Side-chain substitutions in a nanobody designed against a bacterial dehydratase

The target is a putative bacterial pterin-4-alpha-carbinolamine dehydratase.

Target sequence: MNDLTQKRCVPCEGGVPPLAKPEVEKLLAQVPGWELDGKWITKEFQFKNFVEAMKYVNRAAAVAEEEGHHPDIHIHYNGVRFDIWTHAINGLSENDFILAAKIDALQGR

Starting nanobody, numbered sequentially rather than by an antibody scheme: QVQLVESGGGLVQAGGSLRLSCAASGSISSAFSAGWYRQAPGKQRELVAAITKSGYLYYADSVKGRFTLSRDNAKNTVYLQMNSLKPEDTAVYYCNVGNRPSYWGQGTQVTVSS

Co-folded model of the target and the binder:
Amino acid sequence: MNDLTQKRCVPCEGGVPPLAKPEVEKLLAQVPGWELDGKWITKEFQFKNFVEAMKYVNRAAAVAEEEGHHPDIHIHYNGVRFDIWTHAINGLSENDFILAAKIDALQGR
Amino acid sequence: QVQLVESGGGLVQAGGSLRLSCAASGSISSAFSAGWYRQAPGKQRELVAAITKSGYLYYADSVKGRFTLSRDNAKNTVYLQMNSLKPEDTAVYYCNVGNRPSYWGQGTQVTVSS
Repeated sequence: MNDLTQKRCVPCEGGVPPLAKPEVEKLLAQVPGWELDGKWITKEFQFKNFVEAMKYVNRAAAVAEEEGHHPDIHIHYNGVRFDIWTHAINGLSENDFILAAKIDALQGR
Repeated sequence: QVQLVESGGGLVQAGGSLRLSCAASGSISSAFSAGWYRQAPGKQRELVAAITKSGYLYYADSVKGRFTLSRDNAKNTVYLQMNSLKPEDTAVYYCNVGNRPSYWGQGTQVTVSS
């Protein structure tokens, strides 16, 4: 089982530092294909067509609403890039990786 | 356009070994992240092992000490060496490679008989 998909995002209203590099590297290994890009983690998904891309986006949106944590979503026809970070701490929190893992878990459904 | 080809699956007795390969055709980054997932009938797909671009390795608790992931950047290939196989390891194994975009393989069946 993926430990991250079993977790829930918690409110991150500031007052804690962003995750340090060793913690980020450990968490990145649990979300294969996500990479650090400045202050956020990012991954791009490719779909057969626009309809399939939009279905995936809407499912990801539902997960994000349920968790109370939201990605930036970039849609380019049948390609979708998600960028995730935590604005309140100006960096990465465990929430970013929990959301990334839950987005990955939508594959194959 | 990149295609992933998984191979090395099959039928093996408990305690045996298999080596899975996932080869990417086409152009990908010389340093790439990769992961192996598995899905047994009636269960959710689960992450088994992964490697970051920098080379940091992850293994699920159920496979630590038995499975070893390796990556050959020159061949754009990821391997999963599976030792001391158990019937619980029976599943379809999928590889996931890359970031922009990330690609999935078609899956290869591993069946471990008791």

All structures and binding effects described here come from prediction, and none has been measured.

1. The Y58I substitution replaces a tyrosine in the binder's CDR2 that rests against Ala29 and Gln30 of a target helix. Computed binding goes down sharply, and the starting design remains the incumbent. The mutant cannot be placed on the target with confidence. Isoleucine branches close to the backbone, a shape that may fit poorly against this helix.

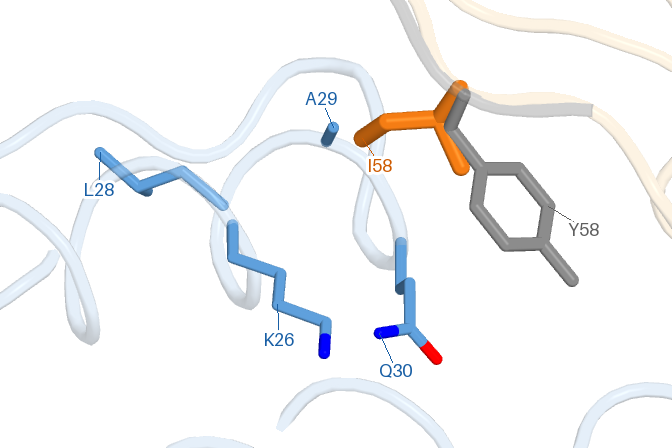
Y58I overlaid on the earlier pose, with the old side chain gray, the new one orange, and target Lys26, Leu28, Ala29 and Gln30 blue. The close-ups each come from a single predicted structure, whose polar contacts are dashed; some don't hold up in repeat predictions, and the text doesn't count them.

2. In CDR3, P101S replaces a proline that contacts target Glu44 and Gln46. The mutant is superior by the score and becomes the incumbent. Ser101 only grazes the target, but the pose shifts. Binder Arg100 gains a backbone hydrogen bond with target Gly33 and packing against Glu35, while binder Ala50 moves from target Pro32 to Ala29. Binder Ser33 and Leu47 lose their contacts with target Gly33 and Pro32, respectively. Removing proline's backbone constraint probably lets the loop settle more favorably.

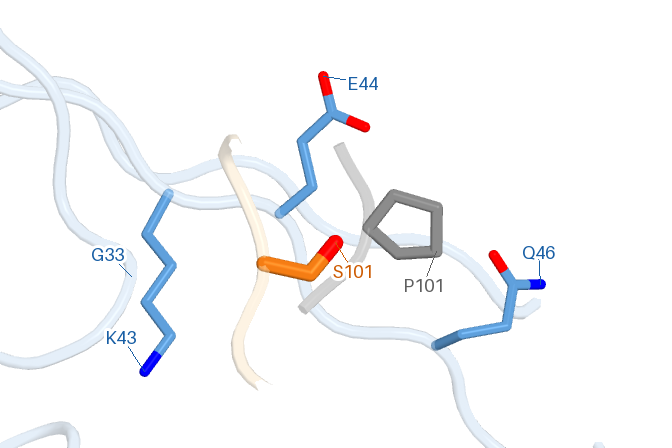
P101S beside target Gly33, Lys43, Glu44 and Gln46.

3. S102T adds a methyl group to a CDR3 serine that touches target Pro32 and hydrogen-bonds to Lys43. The substitution is expected to hurt and is dropped. Thr102 lies against target Lys43 but keeps neither original interaction, suggesting that the branch displaces the hydroxyl from its useful position.

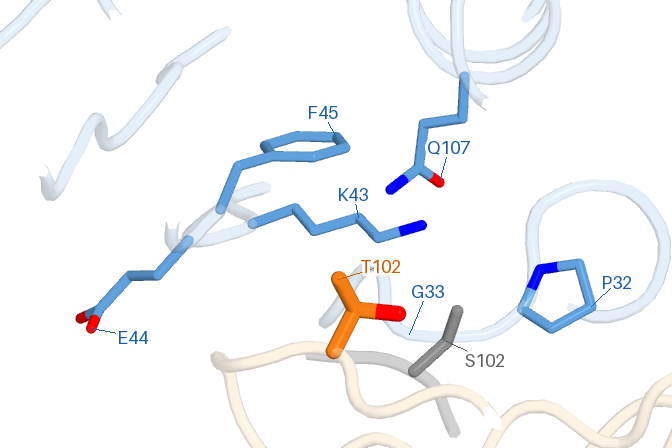
S102T among target Pro32, Gly33, Lys43 and Glu44.

4. Y58F removes the hydroxyl from the binder tyrosine that lies on target Ala29 and Gln30. Computed binding is essentially unchanged, so the incumbent keeps tyrosine. Phenylalanine touches the same two residues, which implies that the hydroxyl contributes little.

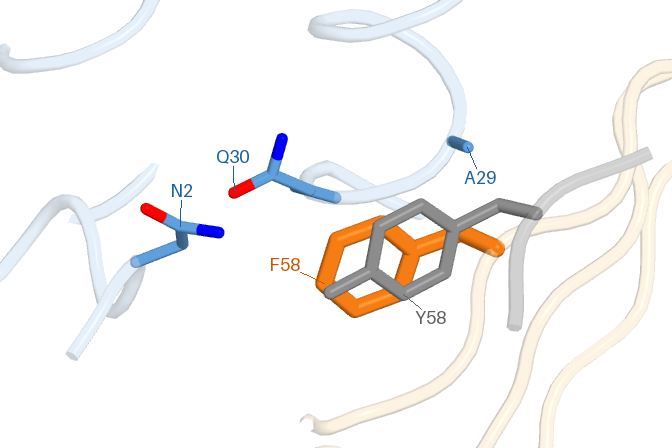
Y58F with target Asn2, Ala29 and Gln30.

5. Y56F makes the same change at a CDR2 tyrosine that contacts target Glu25, Lys26 and Ala29. The mutant is about level with the incumbent by the score and is not adopted. Phe56 retains only the Glu25 contact, and binder Arg100 loses its backbone bond with target Gly33. These interactions appear to carry little weight here.

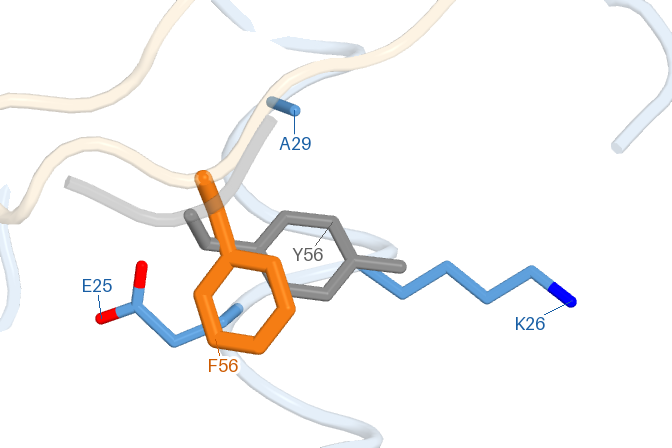
Y56F near target Glu25, Lys26 and Ala29.

6. T52Y puts a large aromatic residue in place of a CDR2 threonine that hydrogen-bonds to target Glu25 and nestles against Leu28 and Ala29. This mutant is far inferior by the score, and threonine stays. No reliable binding pose emerges. A site so close to the helix probably lacks room for the ring.

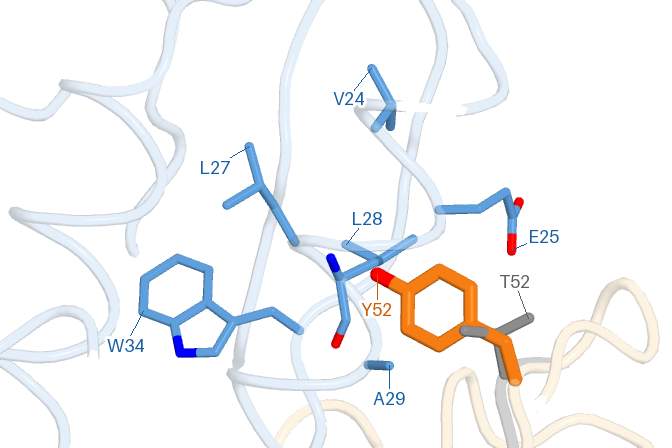
T52Y overlaid on the earlier pose, near target Glu25, Leu28, Ala29 and Trp34.

7. R100D reverses a charge in CDR3. The arginine forms salt bridges with target Glu35, Asp37 and Glu44, lies along Glu35, and makes backbone hydrogen bonds with Gly33 and Glu44. Computed binding falls steeply, and the incumbent stands. The mutant has no well-defined position on the target, plausibly because aspartate brings a negative charge to an already acidic patch.

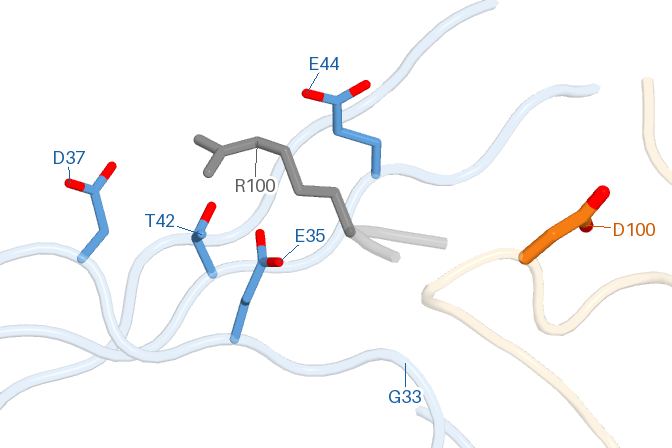
R100D overlaid on the earlier pose, with target Gly33, Glu35, Asp37 and Glu44.

8. K53Y replaces a CDR2 lysine that both rests on target Glu35 and forms a salt bridge with it. The substitution is expected to hurt greatly and is rejected. Tyrosine still touches Glu35, but the salt bridge disappears, as does the backbone bond from binder Arg100 to target Gly33. Contact alone seems unable to replace the positive charge.

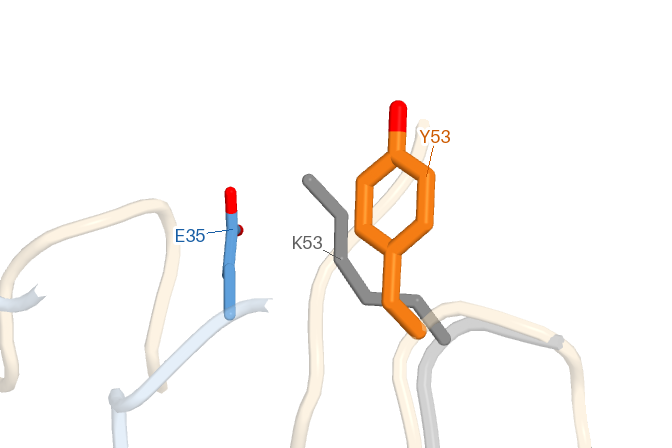
K53Y next to target Glu35.

9. S102G removes the side chain of the binder serine that contacts target Pro32 and bonds to Lys43. The mutant is inferior by the score, so serine is retained. Glycine merely brushes target Gln46 and Gln107 in a shifted pose. The contacts that binder Ala50 and Arg100 gained with P101S vanish, while those that Ser33 and Leu47 lost return. Ser102 may therefore help hold the loop in its newer arrangement.

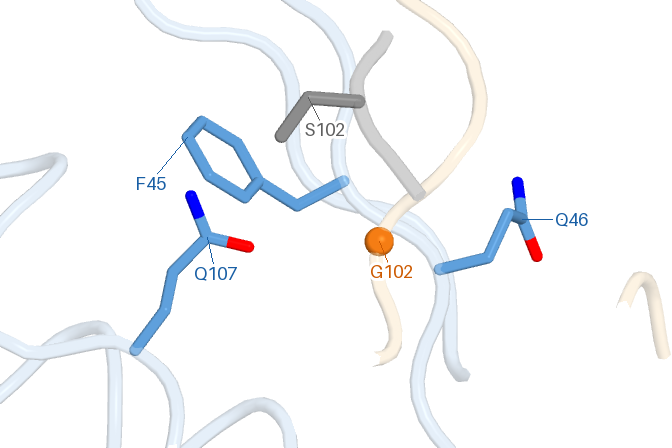
S102G with the old binder overlaid on the new pose, near target Phe45, Gln46 and Gln107.

10. S102Q exchanges the same serine, the partner of target Pro32 and Lys43, for a longer polar residue. Computed binding goes down by a wide margin, leaving the incumbent in place. The modelled complex is too uncertain to assign contacts. Glutamine can form hydrogen bonds, but it is probably too long for the space that serine occupies.

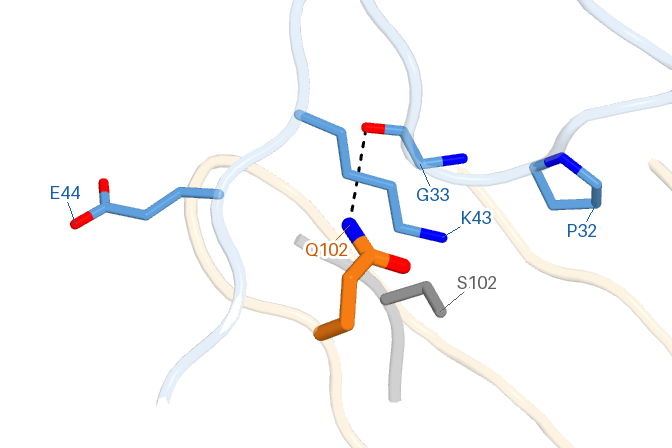
S102Q beside target Pro32, Gly33, Lys43 and Glu44.

11. N99L places leucine at a CDR3 asparagine that has only marginal contact with target Glu35. By the score the mutant is greatly inferior, and it is set aside. It yields no trustworthy pose, and the old contact does not explain so large a loss. Asparagine may support the loop's shape, or a hydrophobic residue may be ill suited to these acidic surroundings.

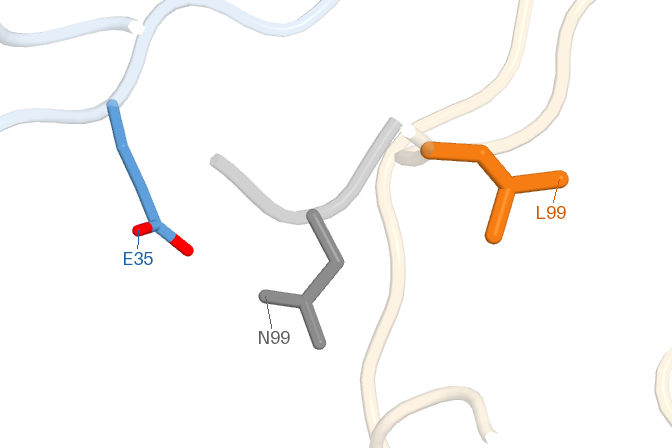
N99L overlaid on the earlier pose, near target Glu35.

12. T52D introduces a carboxylate where the binder's threonine bonds to target Glu25 and touches Leu28 and Ala29. It is expected to hurt severely and is not kept. The mutant's placement is unresolved. Aspartate would likely repel Glu25 and lacks threonine's methyl group for packing. Together with T52Y, this suggests that both size and charge matter here.

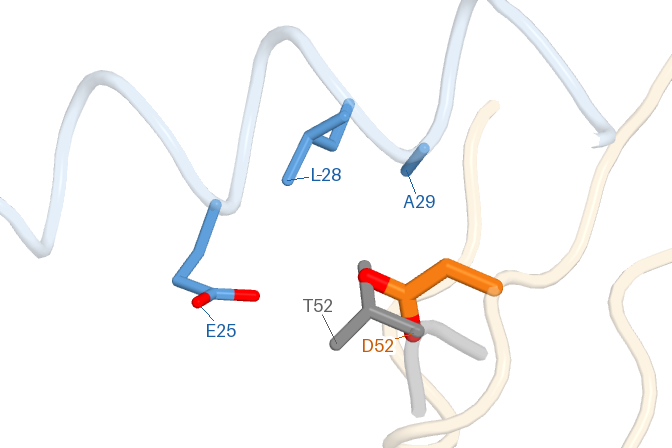
T52D with target Glu25, Leu28 and Ala29.

13. Y58R exchanges the binder ring on target Ala29 and Gln30 for a flexible, positively charged chain. Computed binding goes down, and the incumbent is unchanged. Arginine touches both residues, and binder Arg45 gains a backbone bond with target Met1. However, binder Leu47 leaves target Gln30, and binder Arg100 loses its bond with target Gly33. The cost may lie in these changes elsewhere, or in placing a charge at a packing site.

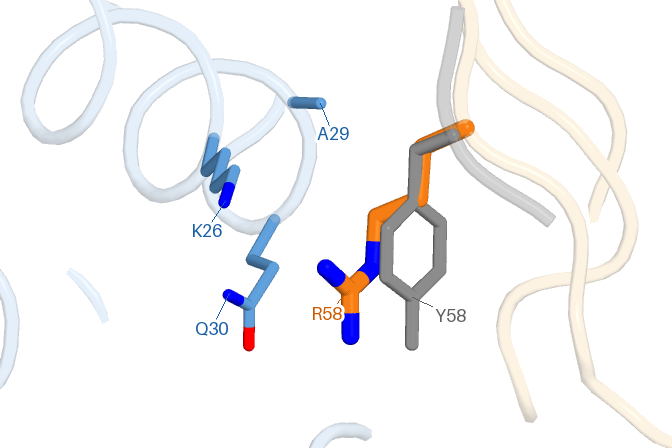
Y58R near target Lys26, Ala29 and Gln30.

14. At the base of CDR3, N96V replaces an asparagine that sits against target Pro32. Computed binding goes up, and the new incumbent carries both P101S and N96V. Valine keeps the contact, and its nonpolar surface probably suits the proline ring better than an amide does. Binder Leu47 regains target Pro32, binder Ser33 again bonds to the backbone of target Gly33, and binder Ser101 meets target Glu44. Binder Ala50 and Tyr58 both lose contact with target Ala29.

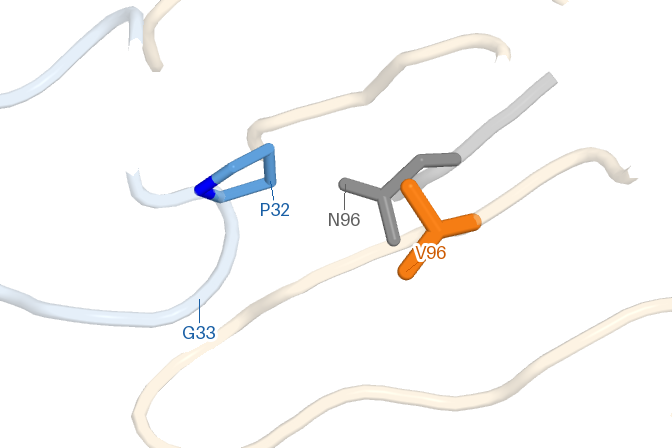
N96V beside target Pro32 and Gly33.

15. S54A removes the hydroxyl of a CDR2 serine that hydrogen-bonds to target Glu25. The mutant is inferior by the score and is discarded. Alanine scarcely reaches Glu25, and binder Leu47, Thr52 and Ser101 lose packing against target Pro32, Glu25 and Glu44, respectively. The hydrogen bond may help seat the wider interface.

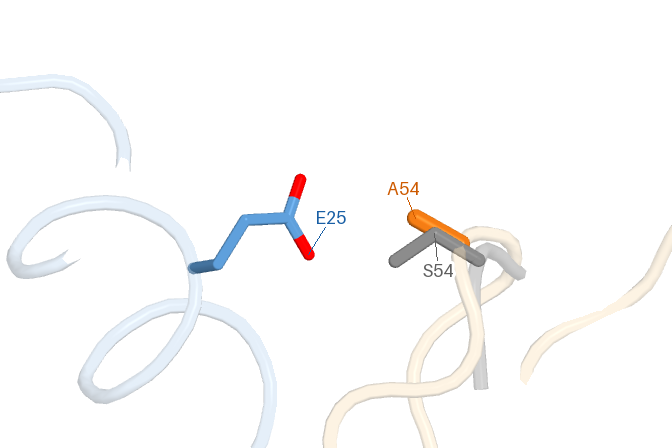
S54A next to target Glu25.

16. Y58L replaces the CDR2 tyrosine, which in the incumbent now rests only on target Gln30. The substitution is expected to help, and it joins P101S and N96V. Leucine contacts target Met1, Lys26, Ala29 and Gln30. Binder Leu47 and Ala50 gain target Met1 and Ala29, respectively, and binder Ser101 bonds to the backbone of target Glu44. In exchange, binder Ser33, Leu47 and Tyr56 lose their respective contacts with target Gly33, Pro32 and Ala29. Leucine branches farther from the backbone than isoleucine, which may explain their different outcomes, although Y58I was tested in a different background.

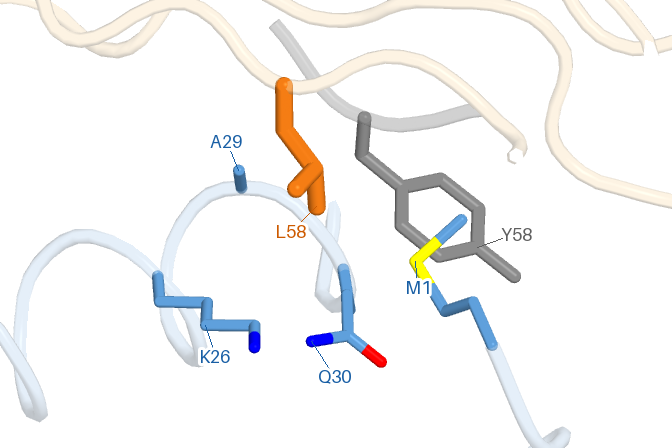
Y58L among target Met1, Lys26, Ala29 and Gln30.

17. S101L puts a hydrophobic side chain in place of the CDR3 serine now bonded to the backbone of target Glu44. Computed binding drops heavily, so Ser101 stays. No dependable pose is found. Leucine has no hydroxyl to offer, and its bulk may push the loop away from the target strand.

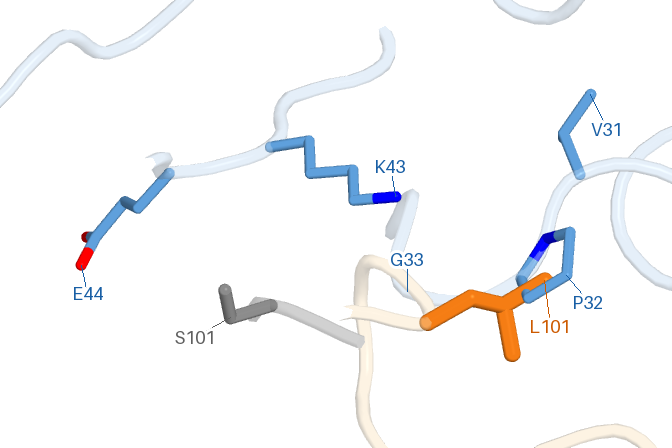
S101L overlaid on the earlier pose, with target Pro32, Gly33, Lys43 and Glu44.

18. L58F restores an aromatic ring where the binder's leucine touches target Met1, Lys26, Ala29 and Gln30. The mutant is inferior by the score, and leucine is retained. Phenylalanine keeps only Gln30, and the contacts that binder Leu47, Ala50 and Ser101 gained with Y58L are lost. Binder Ser33 and Tyr56 recover their earlier contacts, and Ser101 lies against target Glu44, apparently without compensating. A flat ring seems to match this surface less well than leucine.

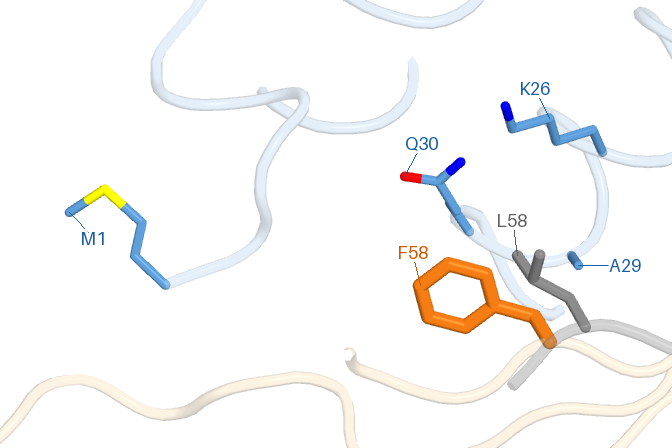
L58F with target Met1, Lys26, Ala29 and Gln30.

The best design overall combines Y58L, N96V and P101S. It is far superior to the starting nanobody by the score, and its interface is predicted with confidence.

Final sequence: QVQLVESGGGLVQAGGSLRLSCAASGSISSAFSAGWYRQAPGKQRELVAAITKSGYLLYADSVKGRFTLSRDNAKNTVYLQMNSLKPEDTAVYYCVVGNRSSYWGQGTQVTVSS

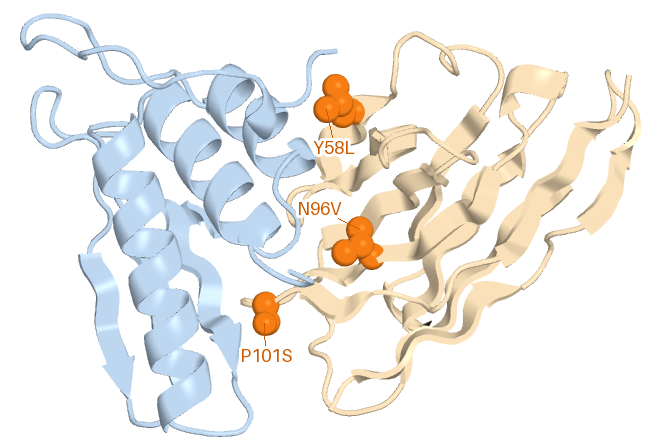
The final complex, with the target pale blue, the binder pale orange, and the side chains from Y58L, N96V and P101S as orange spheres.

The predictions favor a binder that matches three neighboring parts of this target. Along the helix from target Glu25 to Gln30, they favor small hydroxyl-bearing residues at binder positions 52 and 54, both bonding to Glu25, and leucine at position 58. Tyrosine and phenylalanine are tolerated at 58 but rank below leucine, whereas arginine and especially isoleucine are expected to hurt. Either ring serves at binder position 56.

Around target Pro32, nonpolar contact is favored. Binder Val96 supplies it alongside framework Tyr37 and Trp104, although the latter two were not varied.

At the acidic surface around target Glu35 and Glu44, the predictions favor keeping binder Lys53 and Arg100. In the final model the lysine forms a salt bridge, while the arginine contributes packing and backbone hydrogen bonds. The adjoining CDR3 residues do best as Asn99, despite its slight direct contact, and as serines at 101 and 102, which bond to the target's Glu44 backbone and to Lys43. Computed binding suffers with an acidic residue at binder position 52 or 100, tyrosine at 52 or 53, leucine at 99 or 101, loss of the hydroxyl at 54, or a larger or smaller side chain at 102.